The target is a bacterial polymerase nucleotidyl transferase domain-containing protein, possibly a single domain of it: MKSDEALERLRIHKAILARRFGVTRLALFGSTARDGAASDSDMDILVAFDGPANSKRYFGLQFYLEDLFGCPVDLVTEKALRNELRPYVEREAIYVW

The starting binder is a nanobody (VHH): QVQLVESGGGSVQAGGSLRLSCAASGRTSGIGMLAWFRQAPGKERENVAVIFWRSGSQYYAESVKGRFTISRDNAKNTVYLQMNSLKPEDTAVYYCAAYTRGFGDDGELVSEIYWGQGTQVTVSS

A model of the two together, with the target as the first chain:
Amino acid sequence: MKSDEALERLRIHKAILARRFGVTRLALFGSTARDGAASDSDMDILVAFDGPANSKRYFGLQFYLEDLFGCPVDLVTEKALRNELRPYVEREAIYVW
Amino acid sequence: QVQLVESGGGSVQAGGSLRLSCAASGRTSGIGMLAWFRQAPGKERENVAVIFWRSGSQYYAESVKGRFTISRDNAKNTVYLQMNSLKPEDTAVYYCAAYTRGFGDDGELVSEIYWGQGTQVTVSS
Repeated sequence: MKSDEALERLRIHKAILARRFGVTRLALFGSTARDGAASDSDMDILVAFDGPANSKRYFGLQFYLEDLFGCPVDLVTEKALRNELRPYVEREAIYVW
Repeated sequence: QVQLVESGGGSVQAGGSLRLSCAASGRTSGIGMLAWFRQAPGKERENVAVIFWRSGSQYYAESVKGRFTISRDNAKNTVYLQMNSLKPEDTAVYYCAAYTRGFGDDGELVSEIYWGQGTQVTVSS
């Protein structure tokens, strides 16, 4: 899936993501953000929540996004992102909001 | 709960190649990312390459871009580091690390790191 298409779907679903899952920030990163997707490429998504990222919220969002895109999603939270990995993610992030 | 075993280290001359392997076992379903780190004598440990478990997205330190390639064999739960055009400054102990998704006592998502024991790479001039 191309980054433009992924970003558009995320923008359309913004209100749902905010209401159902408490998403306050969301960004696309990784291979979809850089070069577009290969046939078996997946989505890398960085997210922030308005509260704790418990298992219900985290996996609920992951399944919702996988259904939305029809492919596996690597869901990374800003709070759990390790400092040594942060430059790789933040350098490439394309924020939807 | 994740066990990592590195292999493939050794000695080569400058310009040579080596392929490192990192076999993951245990509770591998929670792995979000694997990374290679290295530590040369008297220096701080540094990240070399990262691969995201689900997407396969790859990231490299500037010092190794174009020379090293990280990859994953899904069937074997194994991550590789192909190291080409090796230089004496690549001499180090190379460590595999797995970053896992876990949930703490309060149910909040946490990230944990598991380390392998390391494999020595020596590049002679």

The site on the target combines nonpolar residues (F29, V76, L81, L85, Y88, V89), an acidic group (D42, D44, E66, D74) and a stretch running from loop into helix, P52 to F59. Numbering is sequential along each chain and follows no antibody scheme.

All structures here, and all gains, losses and neutral effects, are computational estimates rather than measurements. Each candidate is built on and compared with the best design so far, called the reference.

## Candidate 1: M33A

Binder M33, in CDR1, rests against target L85. Is M33A affinity-enhancing, affinity-reducing or neutral?

It is predicted to enhance affinity and becomes the reference. A33 hardly reaches L85. Binder F52 trades target D74 for V89, binder L109 gains target A80, and binder Y99 loses its hydrogen bond to target E84. Removing methionine may let neighbours settle differently.

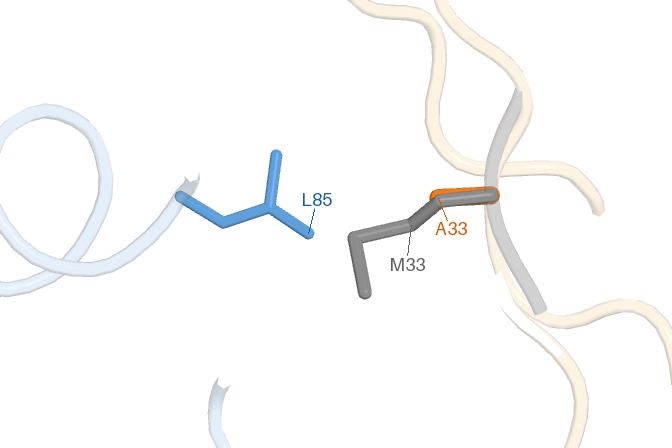
M33A is shown beside target L85, with the old side chain gray, the new one orange and the target blue. The close-ups each come from a single predicted structure, whose polar contacts are dashed; only those that persist from model to model count as bonds in the text.

## Candidate 2: S57T

In CDR2, binder S57 hydrogen-bonds to target D44 and the backbone of target S31. How does S57T affect the bound state?

The modelled bound state is stabilised, and T57 is kept. It retains the D44 bond and exchanges the S31 bond for contact with target G30. Threonine probably helps by adding a methyl group for packing while preserving the hydroxyl.

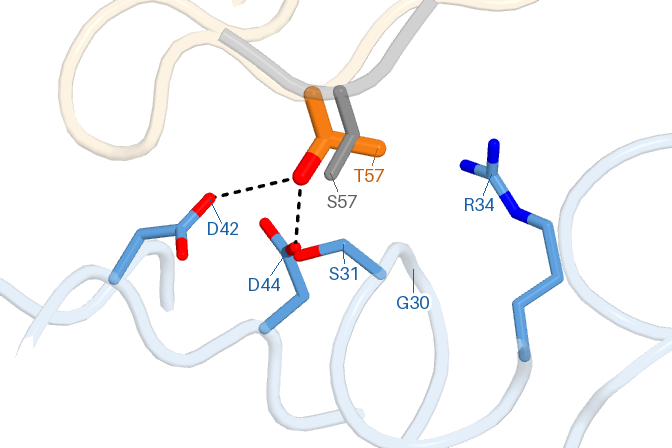
S57T is shown with target G30, S31, D42 and D44.

## Candidate 3: S111G

Binder S111, in CDR3, touches target A80 and R82, and its backbone hydrogen-bonds to R82. Imagine a binder differing from the reference only by S111G: how does its affinity compare?

Predicted affinity is far lower, so S111 stays. No reliable pose emerges, leaving no contacts to interpret. Glycine may make this part of the loop too flexible to hold its backbone against R82.

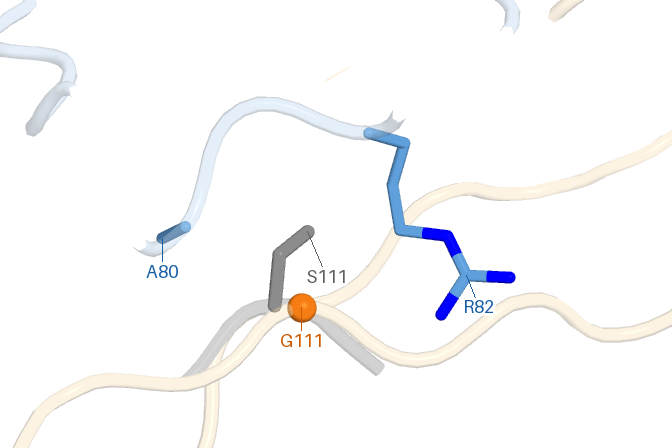
S111G is shown with target A80 and R82.

## Candidate 4: L109A

Binder L109, in CDR3, lies against target A53, Y58, T77 and A80 and shares a backbone hydrogen bond with A53. Does L109A gain or lose affinity?

It loses a great deal of predicted affinity and is dropped. A109 keeps only the A53 interactions. Binder F103 picks up target Y58, while binder I113 leaves target R82. Since the backbone bond survives, the loss likely reflects leucine's missing nonpolar bulk.

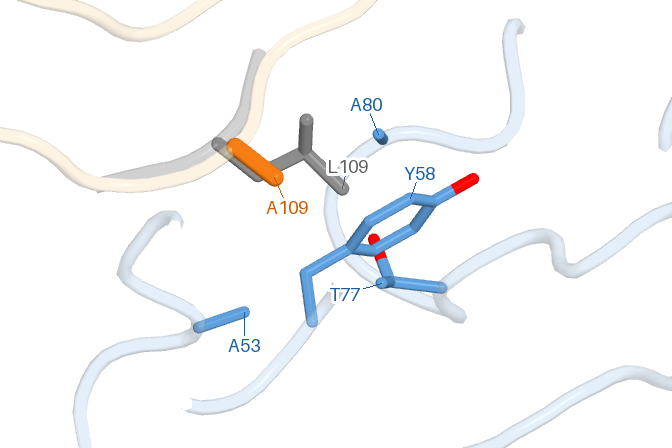
L109A is shown with target A53, Y58, T77 and A80.

## Candidate 5: F103R

The ring of binder F103, in CDR3, meets target N54, S55 and F59. Is complex formation favoured or disfavoured by F103R?

It is strongly disfavoured in the prediction, and F103 remains. Arginine finds no lasting partner, and binder L109 shifts its packing from target A53, T77 and A80 to target S55. A flexible, charged chain seems a poor replacement for a ring on this uncharged surface.

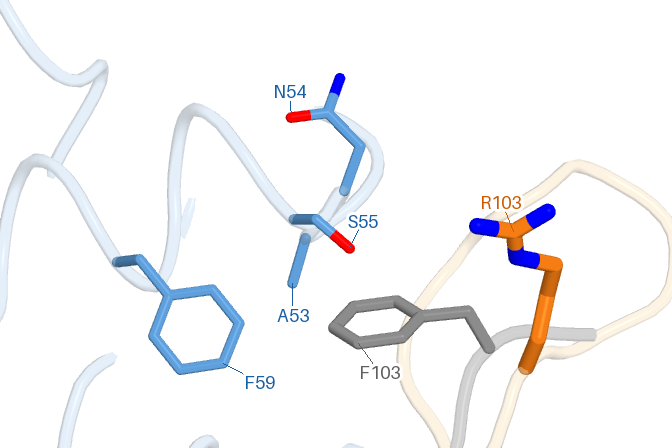
F103R is shown with target A53, N54, S55 and F59.

## Candidate 6: F52N

Binder F52, in CDR2, contacts target F29 and D74. Would you class F52N as enhancing, reducing or neutral for affinity?

It sharply reduces computed affinity and is discarded. The variant cannot be placed with confidence. A small polar amide plausibly fails to cover target F29 as an aromatic ring does.

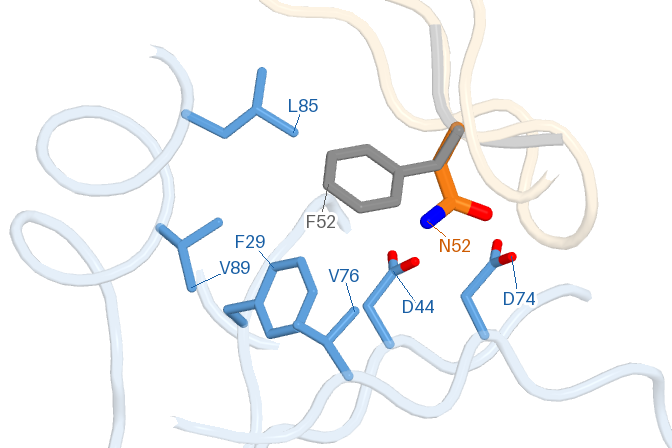
F52N is laid onto the earlier design's pose, with target F29, D74, V76, L85 and V89.

## Candidate 7: G32H/S55Y

Binder G32, in CDR1, only grazes target D74. Binder S55, in CDR2, touches target D42 and hydrogen-bonds to D44 and D74. What does G32H/S55Y do to the bound state?

The predicted bound state is greatly destabilised, and neither substitution is kept. There is no dependable pose. Tyrosine may crowd the aspartates that serine bonds to, but its effect cannot be separated from histidine's.

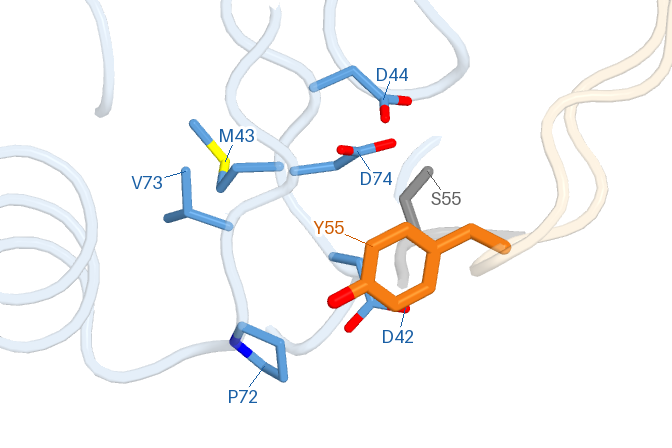
S55Y is shown with target D42, D44, P72 and D74.

## Candidate 8: E108V

Binder E108, in CDR3, touches target P52 and K79, forming a salt bridge with the lysine. With E108V as the only difference, how does affinity compare with the reference?

Predicted affinity is comparable, and the reference stands. V108 keeps only the P52 contact. The salt bridge apparently adds little, as is common for charge pairs exposed to water.

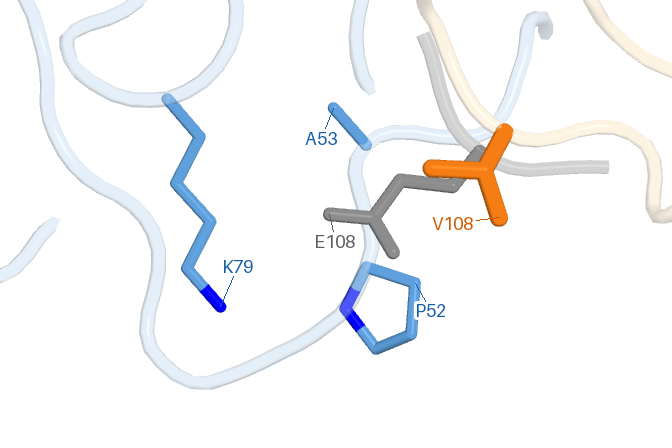
E108V is shown with target P52, A53 and K79.

## Candidate 9: G32F

Lacking a side chain, binder G32 makes only a glancing contact with target D74. Does G32F gain or lose affinity?

It gains predicted affinity and becomes the reference. F32 reaches target V76 and A80, probably covering nonpolar surface that glycine leaves open. Binder F52 gains target L81, binder Y59 gains target V89, and binder R54 forms a salt bridge with target D42, although binder E108 loses target P52 and K79.

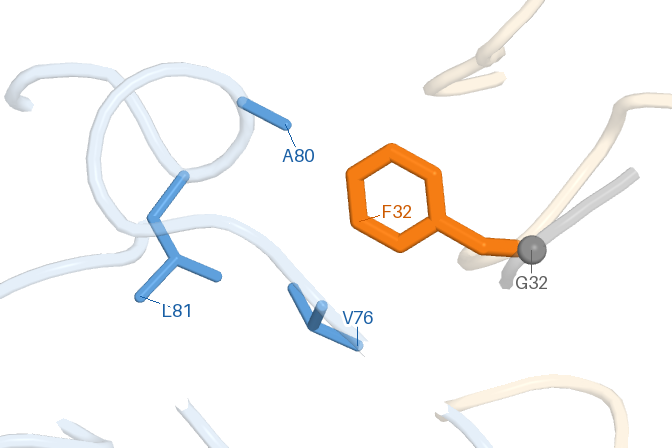
G32F is shown with target V76, A80 and L81.

## Candidate 10: R101F

Binder R101, in CDR3, forms a salt bridge with target D74 and hydrogen-bonds to target Y58 and the L75 backbone, also lying against Y58. Does R101F favour or disfavour complex formation?

Formation is predicted to be disfavoured, so R101 stays. Phenylalanine preserves only the Y58 packing, and binder Y99 loses its bond to target E84. The position appears to need arginine's charge and hydrogen-bond donors.

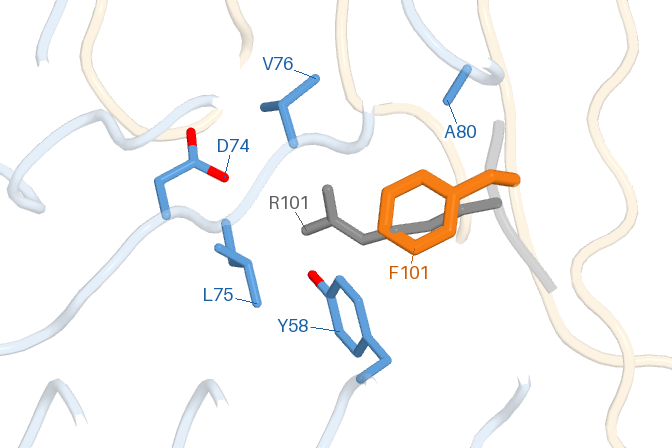
R101F is shown with target Y58, D74 and L75.

## Candidate 11: V50S

Binder V50, in CDR2, sits against target L85 and Y88. Does V50S enhance affinity, reduce it or leave it alone?

It is about neutral in the prediction and is not adopted. S50 scarcely meets L85, and binder framework residues N47 and A61 lose hydrogen bonds to target Y88. The contacts do not explain why these losses cost so little.

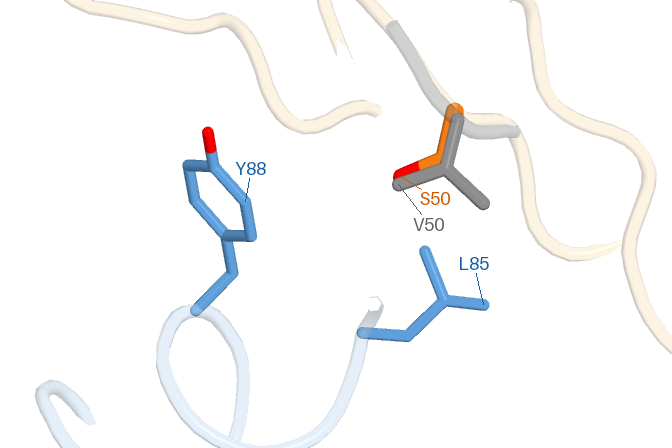
V50S is shown with target L85 and Y88.

## Candidate 12: S111Q

Binder S111 now touches target A80 and holds target R82 through a backbone hydrogen bond. How would you characterise the impact of S111Q on the bound state?

The computed bound state is severely destabilised, and serine is retained. Q111 touches A80 but loses the R82 bond. Binder F32 moves from target V76 and A80 to L85, and binder F52 loses target L81. The longer chain may disturb both the loop backbone and nearby packing.

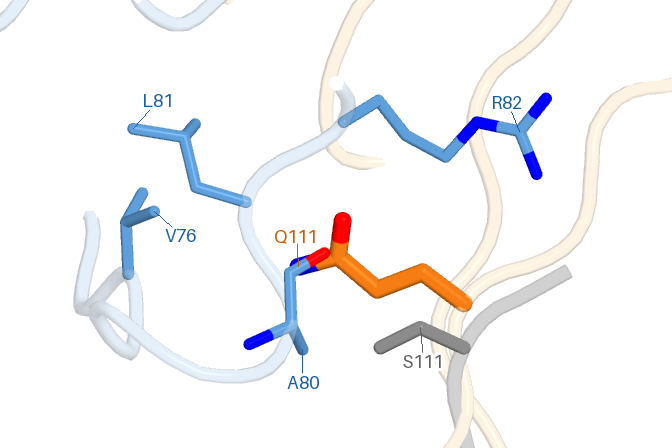
S111Q is shown with target V76, A80, L81 and R82.

## Candidate 13: S55R/I113E

Binder S55 touches target D42 and bonds to D44, while binder I113, in CDR3, leans on target R82. How would a version carrying S55R/I113E compare with the reference?

Its expected affinity is much lower, and both substitutions are dropped. Although each new charge looks complementary to its target neighbours, no trustworthy pose results. This pair alone cannot show which substitution is responsible.

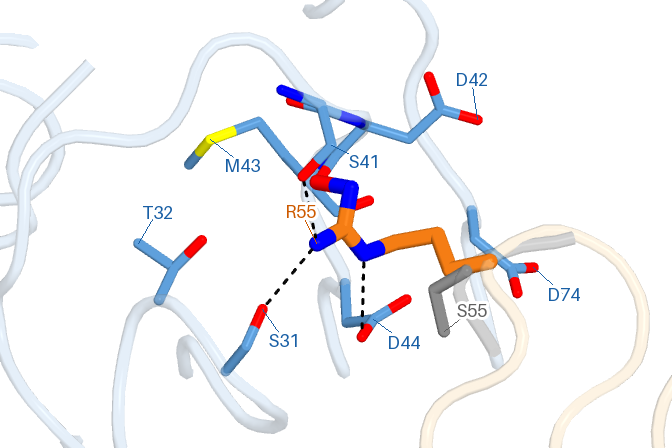
S55R is shown with target S31, D42, D44 and D74.

## Candidate 14: A33L/G107D

Binder A33 is barely within reach of target L85, and binder G107, in CDR3, shares a backbone hydrogen bond with target S55. Is affinity gained or lost with A33L/G107D?

The model predicts a gain, and both substitutions carry forward. L33 packs against L85. D107 touches target N54 and S55, bonding to that serine's backbone and side chain, and binder S111 adds a hydrogen bond to target R82. Leucine may fit better than the original methionine, and aspartate suits the start of a helix, but neither can be credited alone.

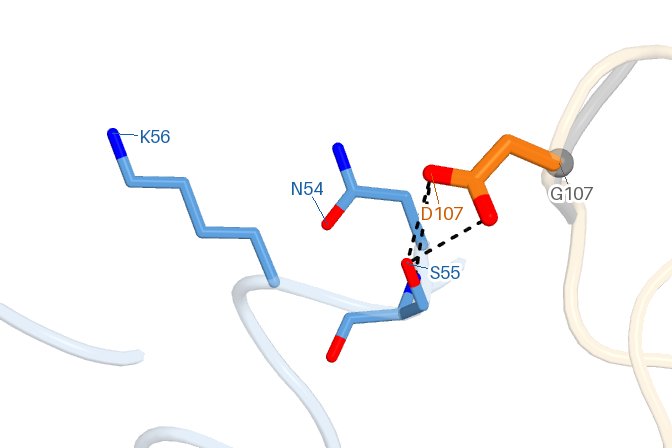
G107D is shown with target N54, S55 and K56.

## Candidate 15: I113L

Binder I113 still rests on target R82. Is complex formation favoured or disfavoured by I113L?

Neither: predicted formation is essentially unaffected, and I113 stays. Leucine keeps the R82 contact, binder Y99 gains one, and binder S111 loses its side-chain bond to R82. Either isomer seems able to lie along the arginine.

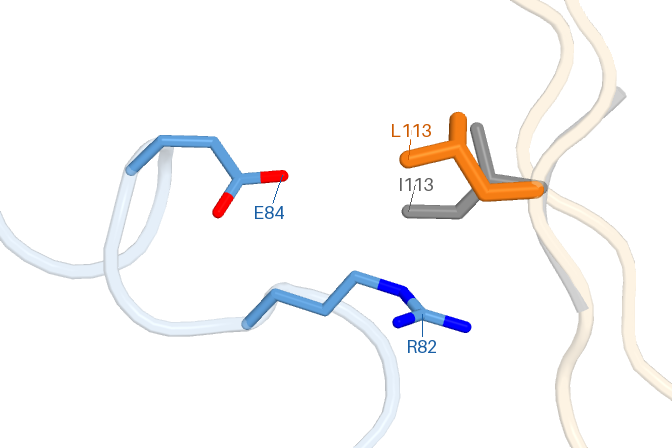
I113L is shown with target R82 and E84.

## Candidate 16: S55R

In the reference, binder S55 hydrogen-bonds to target D44. Is S55R on its own affinity-enhancing, affinity-reducing or neutral?

It is predicted to reduce affinity and is set aside. R55 makes a salt bridge with D44 and bonds to target S31 and the D42 backbone, but binder R54 loses packing with target D74, as does binder T57 with target G30. Disturbing neighbours and stripping water from charged groups may outweigh the new bonds.

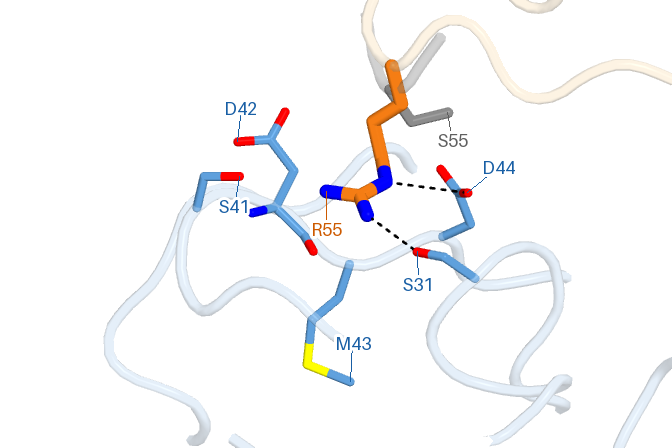
S55R is shown with target S31, S41, D42 and D44.

## Candidate 17: S111Y

Binder S111 contacts target A80 and bonds to target R82 through both backbone and side chain. What happens to the bound state with S111Y?

It is destabilised in the model, so the reference holds. Y111 bonds to target T77 and touches T77, K79 and A80, but the R82 bonds vanish and binder F32 loses target V76. The new contacts may partly compensate, making tyrosine less costly than glycine or glutamine.

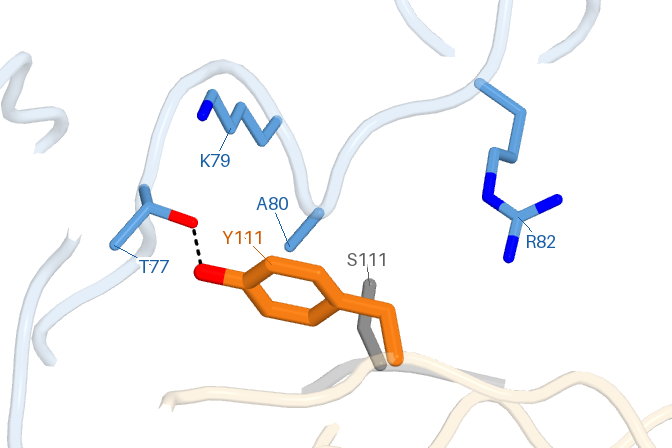
S111Y is shown with target T77, K79, A80 and R82.

## Candidate 18: Y59E/D107N

Binder Y59, in CDR2, lies against target Y88, V89 and E92, bonding to E92. Binder D107 touches target N54 and bonds to target S55. How does affinity compare after Y59E/D107N?

Predicted affinity is far lower, and the pair is rejected. The pose is too uncertain to read. Glutamate removes a ring and could repel E92, while asparagine removes a charge near the helix start, but their contributions are unresolved.

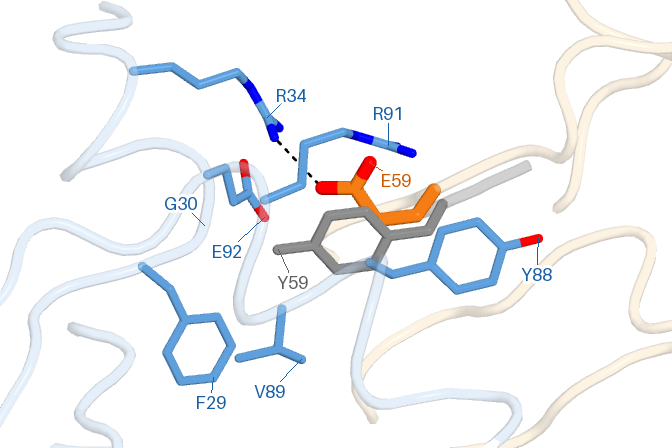
Y59E is shown with target F29, Y88, V89 and E92.

## The resulting design

The best design is candidate 14, which differs from the start by G32F/M33L/S57T/G107D. It has a confidently modelled interface and is predicted to bind far better than the starting nanobody.

Its sequence is: QVQLVESGGGSVQAGGSLRLSCAASGRTSGIFLLAWFRQAPGKERENVAVIFWRSGTQYYAESVKGRFTISRDNAKNTVYLQMNSLKPEDTAVYYCAAYTRGFGDDDELVSEIYWGQGTQVTVSS

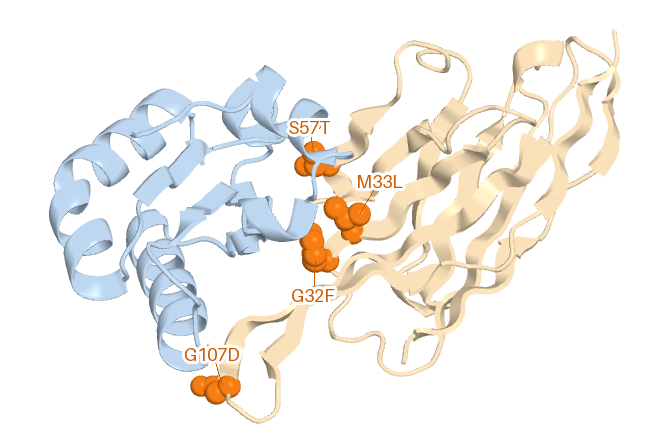
The final complex has the target pale blue, the binder pale orange and the side chains that differ from the start as orange spheres.

## What this target wants

The predictions favour nonpolar side chains on the target's uncharged surfaces: binder F32 on target V76 and A80, binder F52 on target F29 and its neighbours, and binder F103 and L109 along the target's A53 to F59 stretch.

Among polar contacts, they favour binder R101 facing target D74, and small hydroxyl residues elsewhere: binder S55 and T57 at target D44, and binder S111 at target R82. Binder L33 and D107 are supported only as a pair, and Y59 looks worth keeping, though it is never changed alone. Binder positions 50, 108 and 113 each tolerate the single substitution tried in isolation.

The predictions argue against shrinking binder L109, putting polar residues in place of F52 or F103, or removing the charge of R101. They also disfavour enlarging binder S55 or S111, even when that creates new contacts, and putting glycine at 111.